# A Nanobody on the Receiver Domain of a Tepidiphilus Response Regulator

Target, a response regulator receiver domain from Tepidiphilus: MAKKVLVVDGDENIVIALDFLLRRAGYEVAVARDGEEALSLTDSFAPDLILLETVLPKMDGFELCRRLRQDPRHAGRKILFLTARGREIDRAKGLALGADGYLTKPFSTRELLEHMERLLAPGAA

Starting nanobody, 121 residues: QVQLVESGGGSVQAGGSLRLSCAASGVTFNIVRLGWFRQAPGKQREFVAAISLIDGSTYYADSVKGRFTITRDNAKNTMYLQMDSLKPEDTAVYYCNARRPNPLGLAENYWGQGTQVTVSS

The two are predicted to dock like this:
Amino acid sequence: MAKKVLVVDGDENIVIALDFLLRRAGYEVAVARDGEEALSLTDSFAPDLILLETVLPKMDGFELCRRLRQDPRHAGRKILFLTARGREIDRAKGLALGADGYLTKPFSTRELLEHMERLLAPGAA
Amino acid sequence: QVQLVESGGGSVQAGGSLRLSCAASGVTFNIVRLGWFRQAPGKQREFVAAISLIDGSTYYADSVKGRFTITRDNAKNTMYLQMDSLKPEDTAVYYCNARRPNPLGLAENYWGQGTQVTVSS
Repeated sequence: MAKKVLVVDGDENIVIALDFLLRRAGYEVAVARDGEEALSLTDSFAPDLILLETVLPKMDGFELCRRLRQDPRHAGRKILFLTARGREIDRAKGLALGADGYLTKPFSTRELLEHMERLLAPGAA
Repeated sequence: QVQLVESGGGSVQAGGSLRLSCAASGVTFNIVRLGWFRQAPGKQREFVAAISLIDGSTYYADSVKGRFTITRDNAKNTMYLQMDSLKPEDTAVYYCNARRPNPLGLAENYWGQGTQVTVSS
């Protein structure tokens, strides 16, 4: 049973690379390029995991995370920030808003997949 | 390790009030969020309220907005949930939760033992 991953990033090169990587790793993938599209796709695609950039058109990733965590329909979905914003305060803010993890660009393919496997493992809290 | 101890649960008539407390101890210096969840019989655990230790912002489930208030003692890693205008559907085990980053940037969640709240009609 393939896990469903929503990639939320406004950068076409990142989206293309992640789409290819994650499909090759066996995930079902959908892509959103802004926060409003991401909200809509979270509802219709029902992802198990959301890979979320903080800087997005229309609605930033922190606001998106906050909305998802307060919505009971989406409370159980995993949220991993995947972003160039690497300051300690930004990481703390993301986790305080309810994200399950925060991974700063640049990162290796192995690092990303390992974080995703940890978050998607049965019993992960 | 973070240890969480809840207190203040009990039985009350509908319309009544209770105040829950949660004391966090152990290695607490990088907790980023404190919160309350609840689980009624036969249901999944659900979010109730949280407070960010980064900026003090508070968050509430729609079902409790206007009735519950989360607060924190600024000098201590202790938080409170004031529960007013209680309804029978608020009956549940209430759990304190603390969230902190691990070195890999993933959230670590710590849970208390839970305290029973029972609201009679």

Receiver domains are the switch modules of bacterial two-component signaling, turned on by phosphorylation of an aspartate. Residues are numbered sequentially along each chain as shown, not by an antibody scheme. The structures and outcomes described here were all computed; none was measured.

The starting nanobody was modelled across a mostly helical face of the target. Its CDR1 and CDR2 met a helix surface lined by the target's Ala92, Leu95 and Ala96, with Arg66 and Gln70 on a neighboring helix. Its CDR3 ran along the loop of Gly98, Ala99 and Asp100, reached the strand residue Tyr102, and ended against His115, Arg118 and Leu119 on another helix. The site thus joins greasy patches, exposed backbone and several basic side chains. In each trial the mutant is compared with the parent sequence, meaning the best design up to that point.

1. The first mutation was L106Y, in CDR3 of the starting design. Leu106 packed against the target's His115, Arg118 and Leu119. The mutant came out behind in the prediction, by a clear margin, and the parent sequence was kept. Tyr106 had no dependable modelled position, so its contacts cannot be described. A likely reason is the tyrosine hydroxyl, a polar group brought to a place where leucine had offered only nonpolar surface.

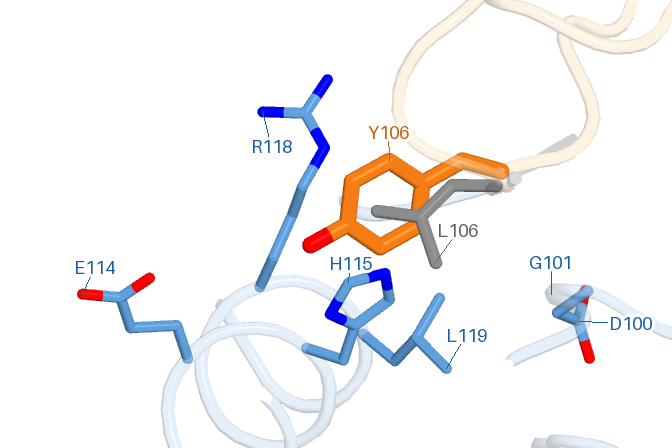
Close-up of L106Y near the target's His115, Arg118 and Leu119, with the old side chain gray, the new one orange and the target's residues blue. Dashes in these pictures mark polar contacts in a single prediction; the text follows the consensus of the predictions, so the two can differ.

2. Next came L104F, also in CDR3. Leu104 made a hydrogen bond to His115 through its backbone, while its side chain lay against Arg118. Predicted affinity was essentially unchanged, and the parent sequence stood. Phe104 kept both contacts. The swap probably mattered little because one nonpolar side chain replaced another and the hydrogen bond belongs to the backbone.

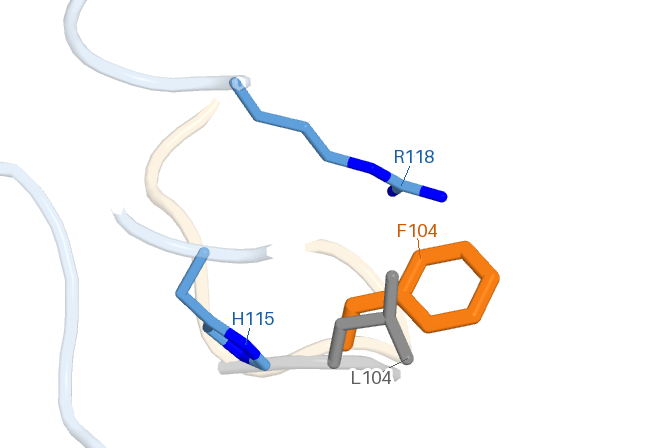
Close-up of L104F beside the target's His115 and Arg118.

3. The double mutant V32L/Y59F changed CDR1 and CDR2 together. Val32 sat against the helix residues Ala92, Leu95 and Ala96; Tyr59 covered Arg66, Gln70 and Leu97. The pair was predicted to weaken binding severely, so neither mutation was carried forward. Neither new side chain could be placed with confidence. Both are nonpolar, so a loss of greasy character does not explain the result, and the pairing hides which mutation did the harm.

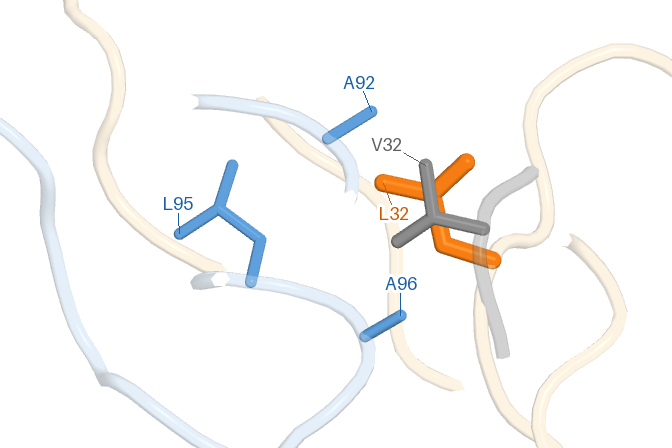
Close-up of V32L against the target's Ala92, Leu95 and Ala96.

4. S52I put a larger, nonpolar side chain in CDR2, where Ser52 had made only slight contact with the target's Ala96. The mutant finished level with its parent in the prediction, and the parent sequence was retained. Ile52 now packed on Ala96, but contacts shifted elsewhere. Ile54 moved from Ala92 to Ile89, Arg99 gained hydrogen bonds to the backbone of Leu95 and Gly98, and Arg33 lost its bond to the backbone of Leu97. The gains and losses may simply have offset one another.

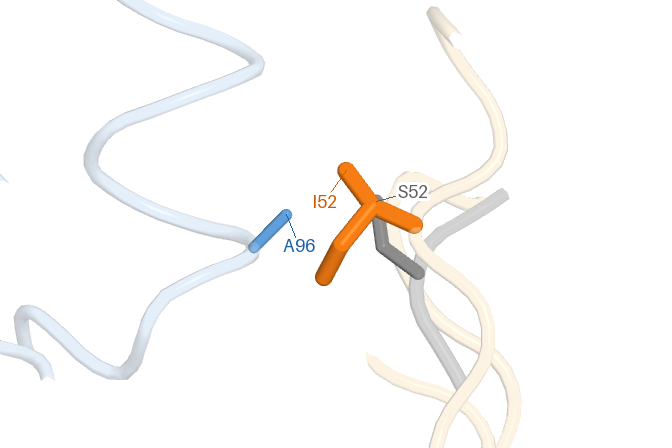
Close-up of S52I next to the target's Ala96.

5. R99D reversed a charge in CDR3. Arg99 lay against Gly98 and used its side chain to hydrogen-bond the backbone of Ala99. The mutation was computed to be highly unfavorable, and Arg99 remained in the parent sequence. No reliable position emerged for Asp99. Aspartate is shorter and negatively charged, so it probably could not replace arginine's long reach, and the target's own Asp100 is close by.

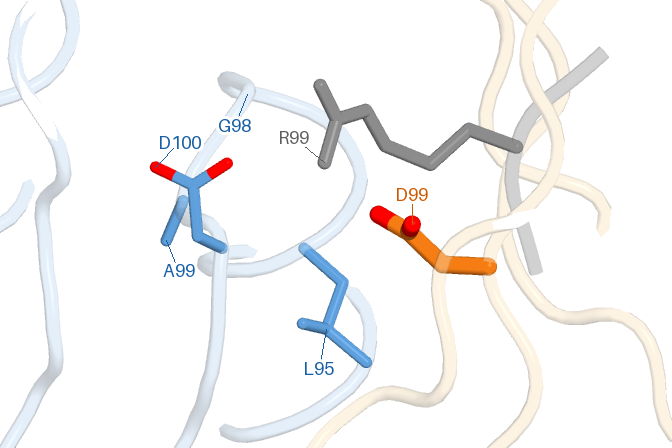
Close-up of R99D by the target's Leu95, Gly98, Ala99 and Asp100.

6. V32P/L106Q altered both ends of the interface. In the parent, Val32 covered Ala92, Leu95 and Ala96, and Leu106 covered His115, Arg118 and Leu119. Predicted affinity was far lower, and both original residues were kept. Neither replacement was modelled in a trustworthy position. Glutamine's polar amide is a poor match for a place that leucine had filled with nonpolar surface, but the proline may have been equally to blame; the double mutant cannot say.

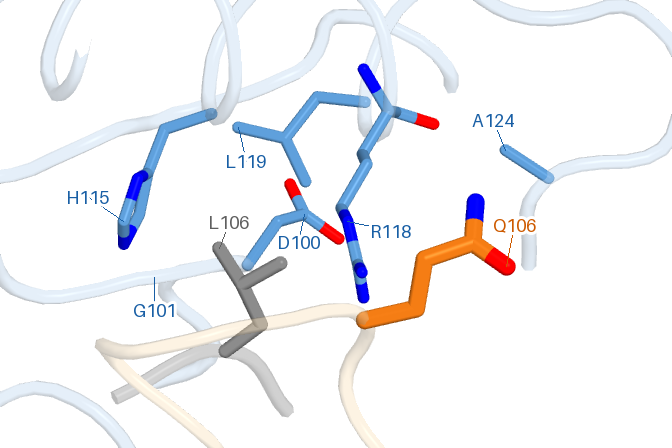
Close-up of L106Q laid onto the earlier design's pose, near the target's His115, Arg118 and Leu119.

7. R99N returned to CDR3, this time with a neutral side chain. The parent still had Arg99, packed on Gly98 and hydrogen-bonded to the backbone of Ala99. This mutant too came out behind in the prediction, plainly but not as drastically as R99D, and was not adopted. Asn99 lacked a settled position. Asparagine can hydrogen-bond, but it is shorter than arginine and uncharged. The two results together suggest that losing the long, positive side chain is costly and that adding a negative charge costs more.

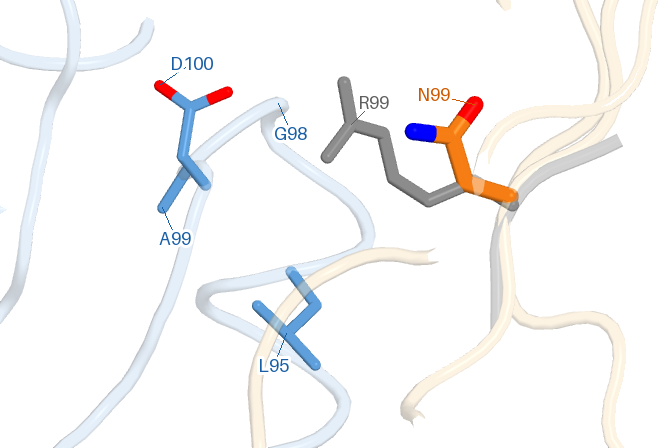
Close-up of R99N by the target's Leu95, Gly98, Ala99 and Asp100.

8. V32W/L106F placed an aromatic side chain in CDR1 and another in CDR3. The parent residues were again Val32, on Ala92, Leu95 and Ala96, and Leu106, on His115, Arg118 and Leu119. The mutant was predicted to bind much more weakly, and the parent sequence was unchanged. Neither aromatic residue was placed convincingly. Tryptophan is far larger than valine and may have been too big for its spot on the helix, though the pair does not separate its effect from that of Phe106.

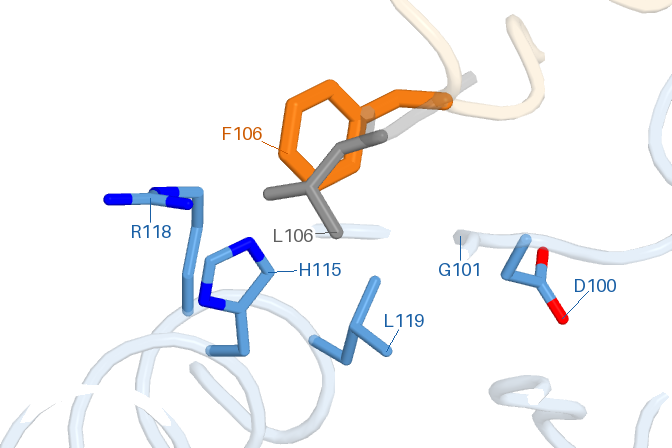
Close-up of L106F near the target's His115, Arg118 and Leu119.

9. N30G/I54V was a gentler pair. Asn30, in CDR1, had no lasting contact with the target, while Ile54, in CDR2, packed on Ala92. The prediction showed no meaningful change, and the parent sequence was kept. Gly30 likewise made no stable contact, and Val54 still packed on Ala92. Valine is only slightly smaller than isoleucine and equally nonpolar, which fits the neutral result.

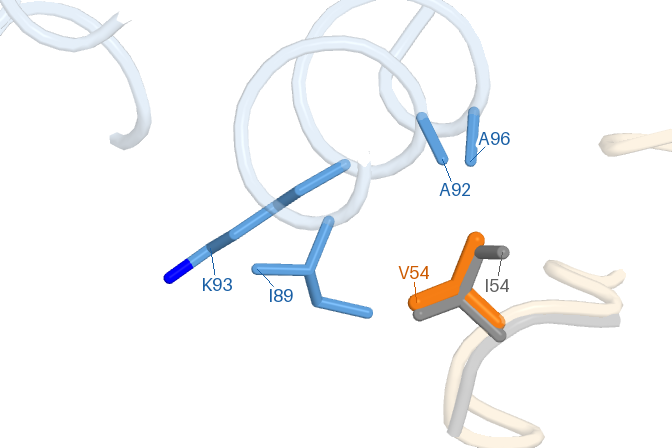
Close-up of I54V by the target's Ile89, Ala92, Lys93 and Ala96.

10. N109D introduced a negative charge late in CDR3, where Asn109 had only brushed the target's Ala125. The mutant came out ahead in the prediction, and Asp109 joined the parent sequence. Asp109 itself had no steady contact with the target. Elsewhere, Arg99 gained a hydrogen bond to the backbone of Gly98 but no longer packed on that residue, and Arg33 lost its bond to the backbone of Leu97. These mixed changes do not explain the gain.

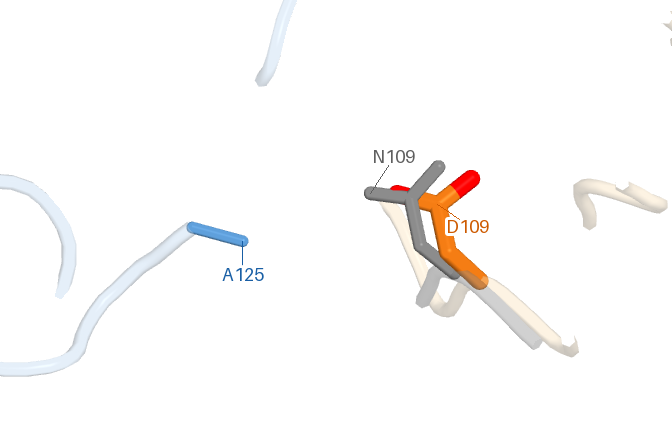
Close-up of N109D near the target's Ala125.

11. P101A/L106F was built on the parent carrying Asp109. Pro101 packed on the target's Leu95, and Leu106 on His115, Arg118 and Leu119. The pair was predicted to strengthen binding, and both mutations were carried forward. Ala101 now made only light contact with Leu95, whereas Phe106 held all of leucine's partners, and Arg99 packed on Gly98 once more. Phenylalanine offers a broad nonpolar face without tyrosine's hydroxyl, which may have helped, but the credit cannot be divided between the two mutations.

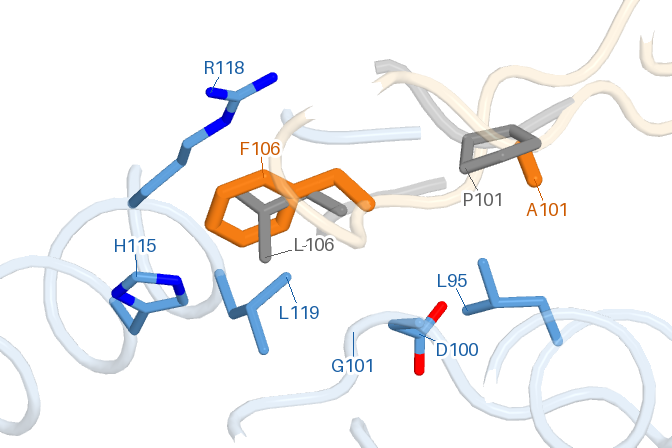
Close-up of L106F and P101A, with the target's Leu95, His115, Arg118 and Leu119 among the residues drawn.

12. A101E then replaced the new alanine, which touched Leu95 only lightly, with a longer, acidic side chain. The mutation was computed to be strongly unfavorable, and Ala101 stayed. This happened even though Glu101 was modelled in a salt bridge with the target's Arg91 and packed on Leu95. One plausible reason is that setting a charged group against nonpolar Leu95 cost more than the salt bridge returned.

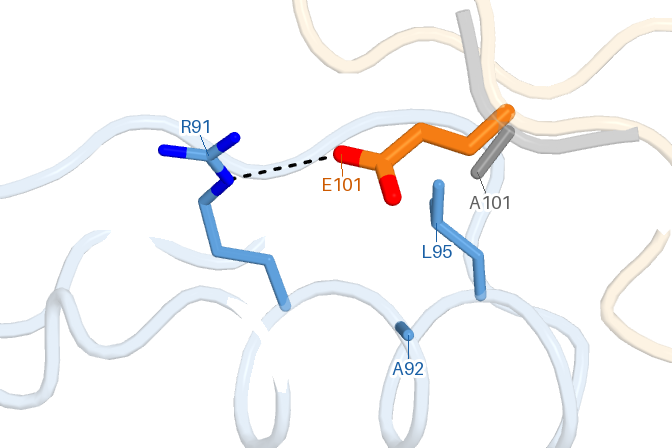
Close-up of A101E by the target's Arg91, Ala92 and Leu95.

13. Y59M exchanged an aromatic CDR2 residue for a slimmer, flexible one. In the current parent, Tyr59 packed on the target's Arg66 and Leu97. Predicted affinity was higher, and Met59 entered the parent sequence. Methionine kept both of those contacts, while its neighbors gained new ones: the backbone of Thr58 hydrogen-bonded to Arg66, and Asp62 packed on Gln70 and paired with it backbone to backbone. The less bulky side chain may have let this stretch of the nanobody settle closer to the helix.

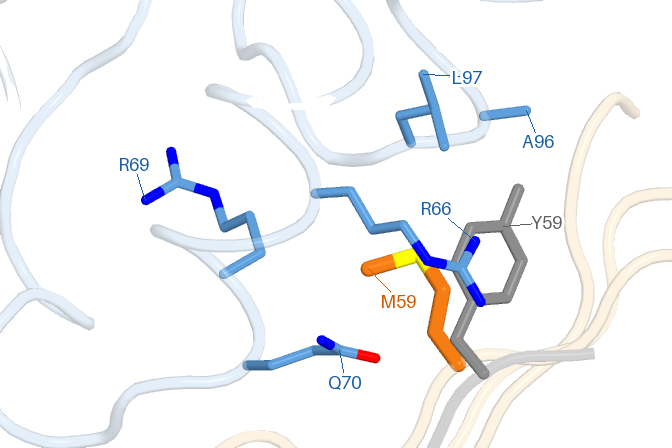
Close-up of Y59M over the target's Arg66, Gln70 and Leu97.

14. M59W tested a large aromatic at the same position, where Met59 packed on Arg66 and Leu97. The mutant was predicted to bind less well than its parent, and Met59 was retained. Trp59 actually spread over more of the target, touching Arg66, Gln70, Ala96 and Leu97. But the contacts of Thr58 with Arg66 and of Asp62 with Gln70 disappeared, perhaps because the bulky ring system held the neighboring residues away.

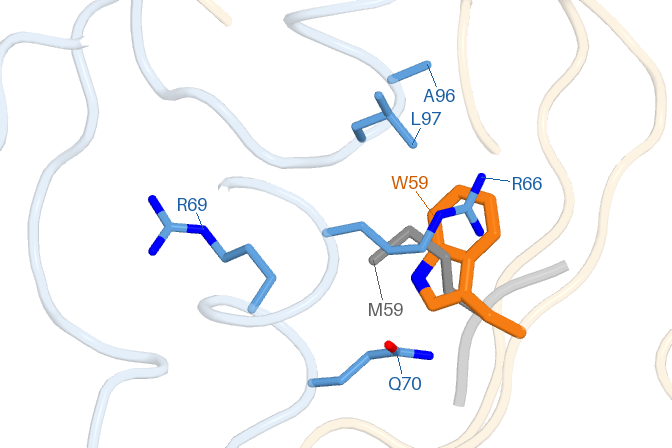
Close-up of M59W over the target's Arg66, Gln70, Ala96 and Leu97.

15. N102F/A107G changed two CDR3 residues. Asn102 made only marginal contact with the target's Arg118, while Ala107 packed on Asp100 and paired with it backbone to backbone. The mutant fell far behind in the prediction, and neither mutation was kept. Phe102 found no stable partner. Gly107 grazed Leu95 and Asp100 but lost the backbone hydrogen bond. That loss is a likely contributor, since glycine has no side chain and is more flexible, though Phe102 may share the blame.

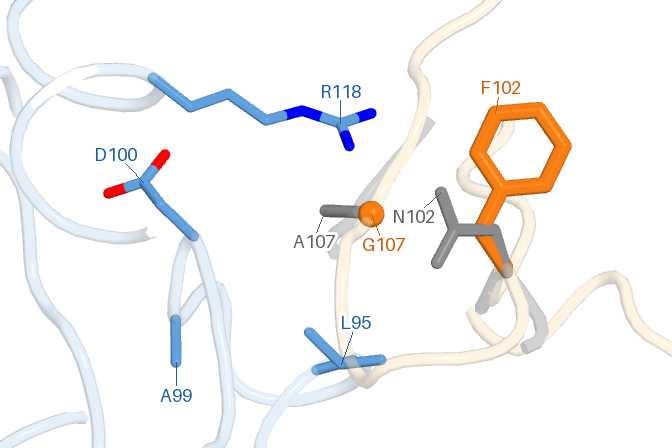
Close-up of A107G and N102F, with the target's Leu95, Asp100 and Arg118 among the residues drawn.

The best design overall was therefore the parent sequence left after Y59M, carrying Y59M/P101A/L106F/N109D. It was predicted to bind far better than the starting nanobody.

Final nanobody: QVQLVESGGGSVQAGGSLRLSCAASGVTFNIVRLGWFRQAPGKQREFVAAISLIDGSTMYADSVKGRFTITRDNAKNTMYLQMDSLKPEDTAVYYCNARRANPLGFAEDYWGQGTQVTVSS

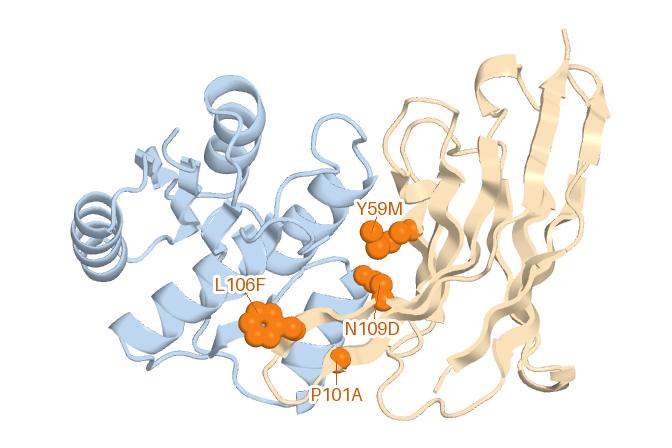
The whole final complex, with the target pale blue, the nanobody pale orange and the side chains that differ from the start shown as orange spheres.

What does this target want from a binder? On the helix of Ala92, Leu95 and Ala96, the predictions favor a compact nonpolar residue at position 32. Every replacement of Val32 fared badly, though always alongside a second mutation. Position 54 also suits a modest nonpolar side chain, and position 52 tolerated either serine or isoleucine.

At position 59, over Arg66 and Leu97, the predictions favor slim, flexible methionine over tyrosine or tryptophan, apparently because neighboring residues can then reach Arg66 and Gln70. At position 99, they favor a long, positive arginine that can hydrogen-bond the backbone of Leu95, Gly98 and Ala99; asparagine was worse and aspartate worse still.

Against His115, Arg118 and Leu119, position 106 calls for a nonpolar side chain. Phenylalanine served well beside Ala101, while tyrosine did not help and glutamine failed as part of a pair. Position 104 accepted leucine or phenylalanine. At position 107, alanine is the safer choice, since it preserves the backbone pairing with Asp100.

The predictions warn against acid at position 101, even when it can reach Arg91, and against bulk at position 59 that displaces its neighbors. Asp109 was favored for reasons the contacts do not reveal, so it should not be read as a general call for negative charge.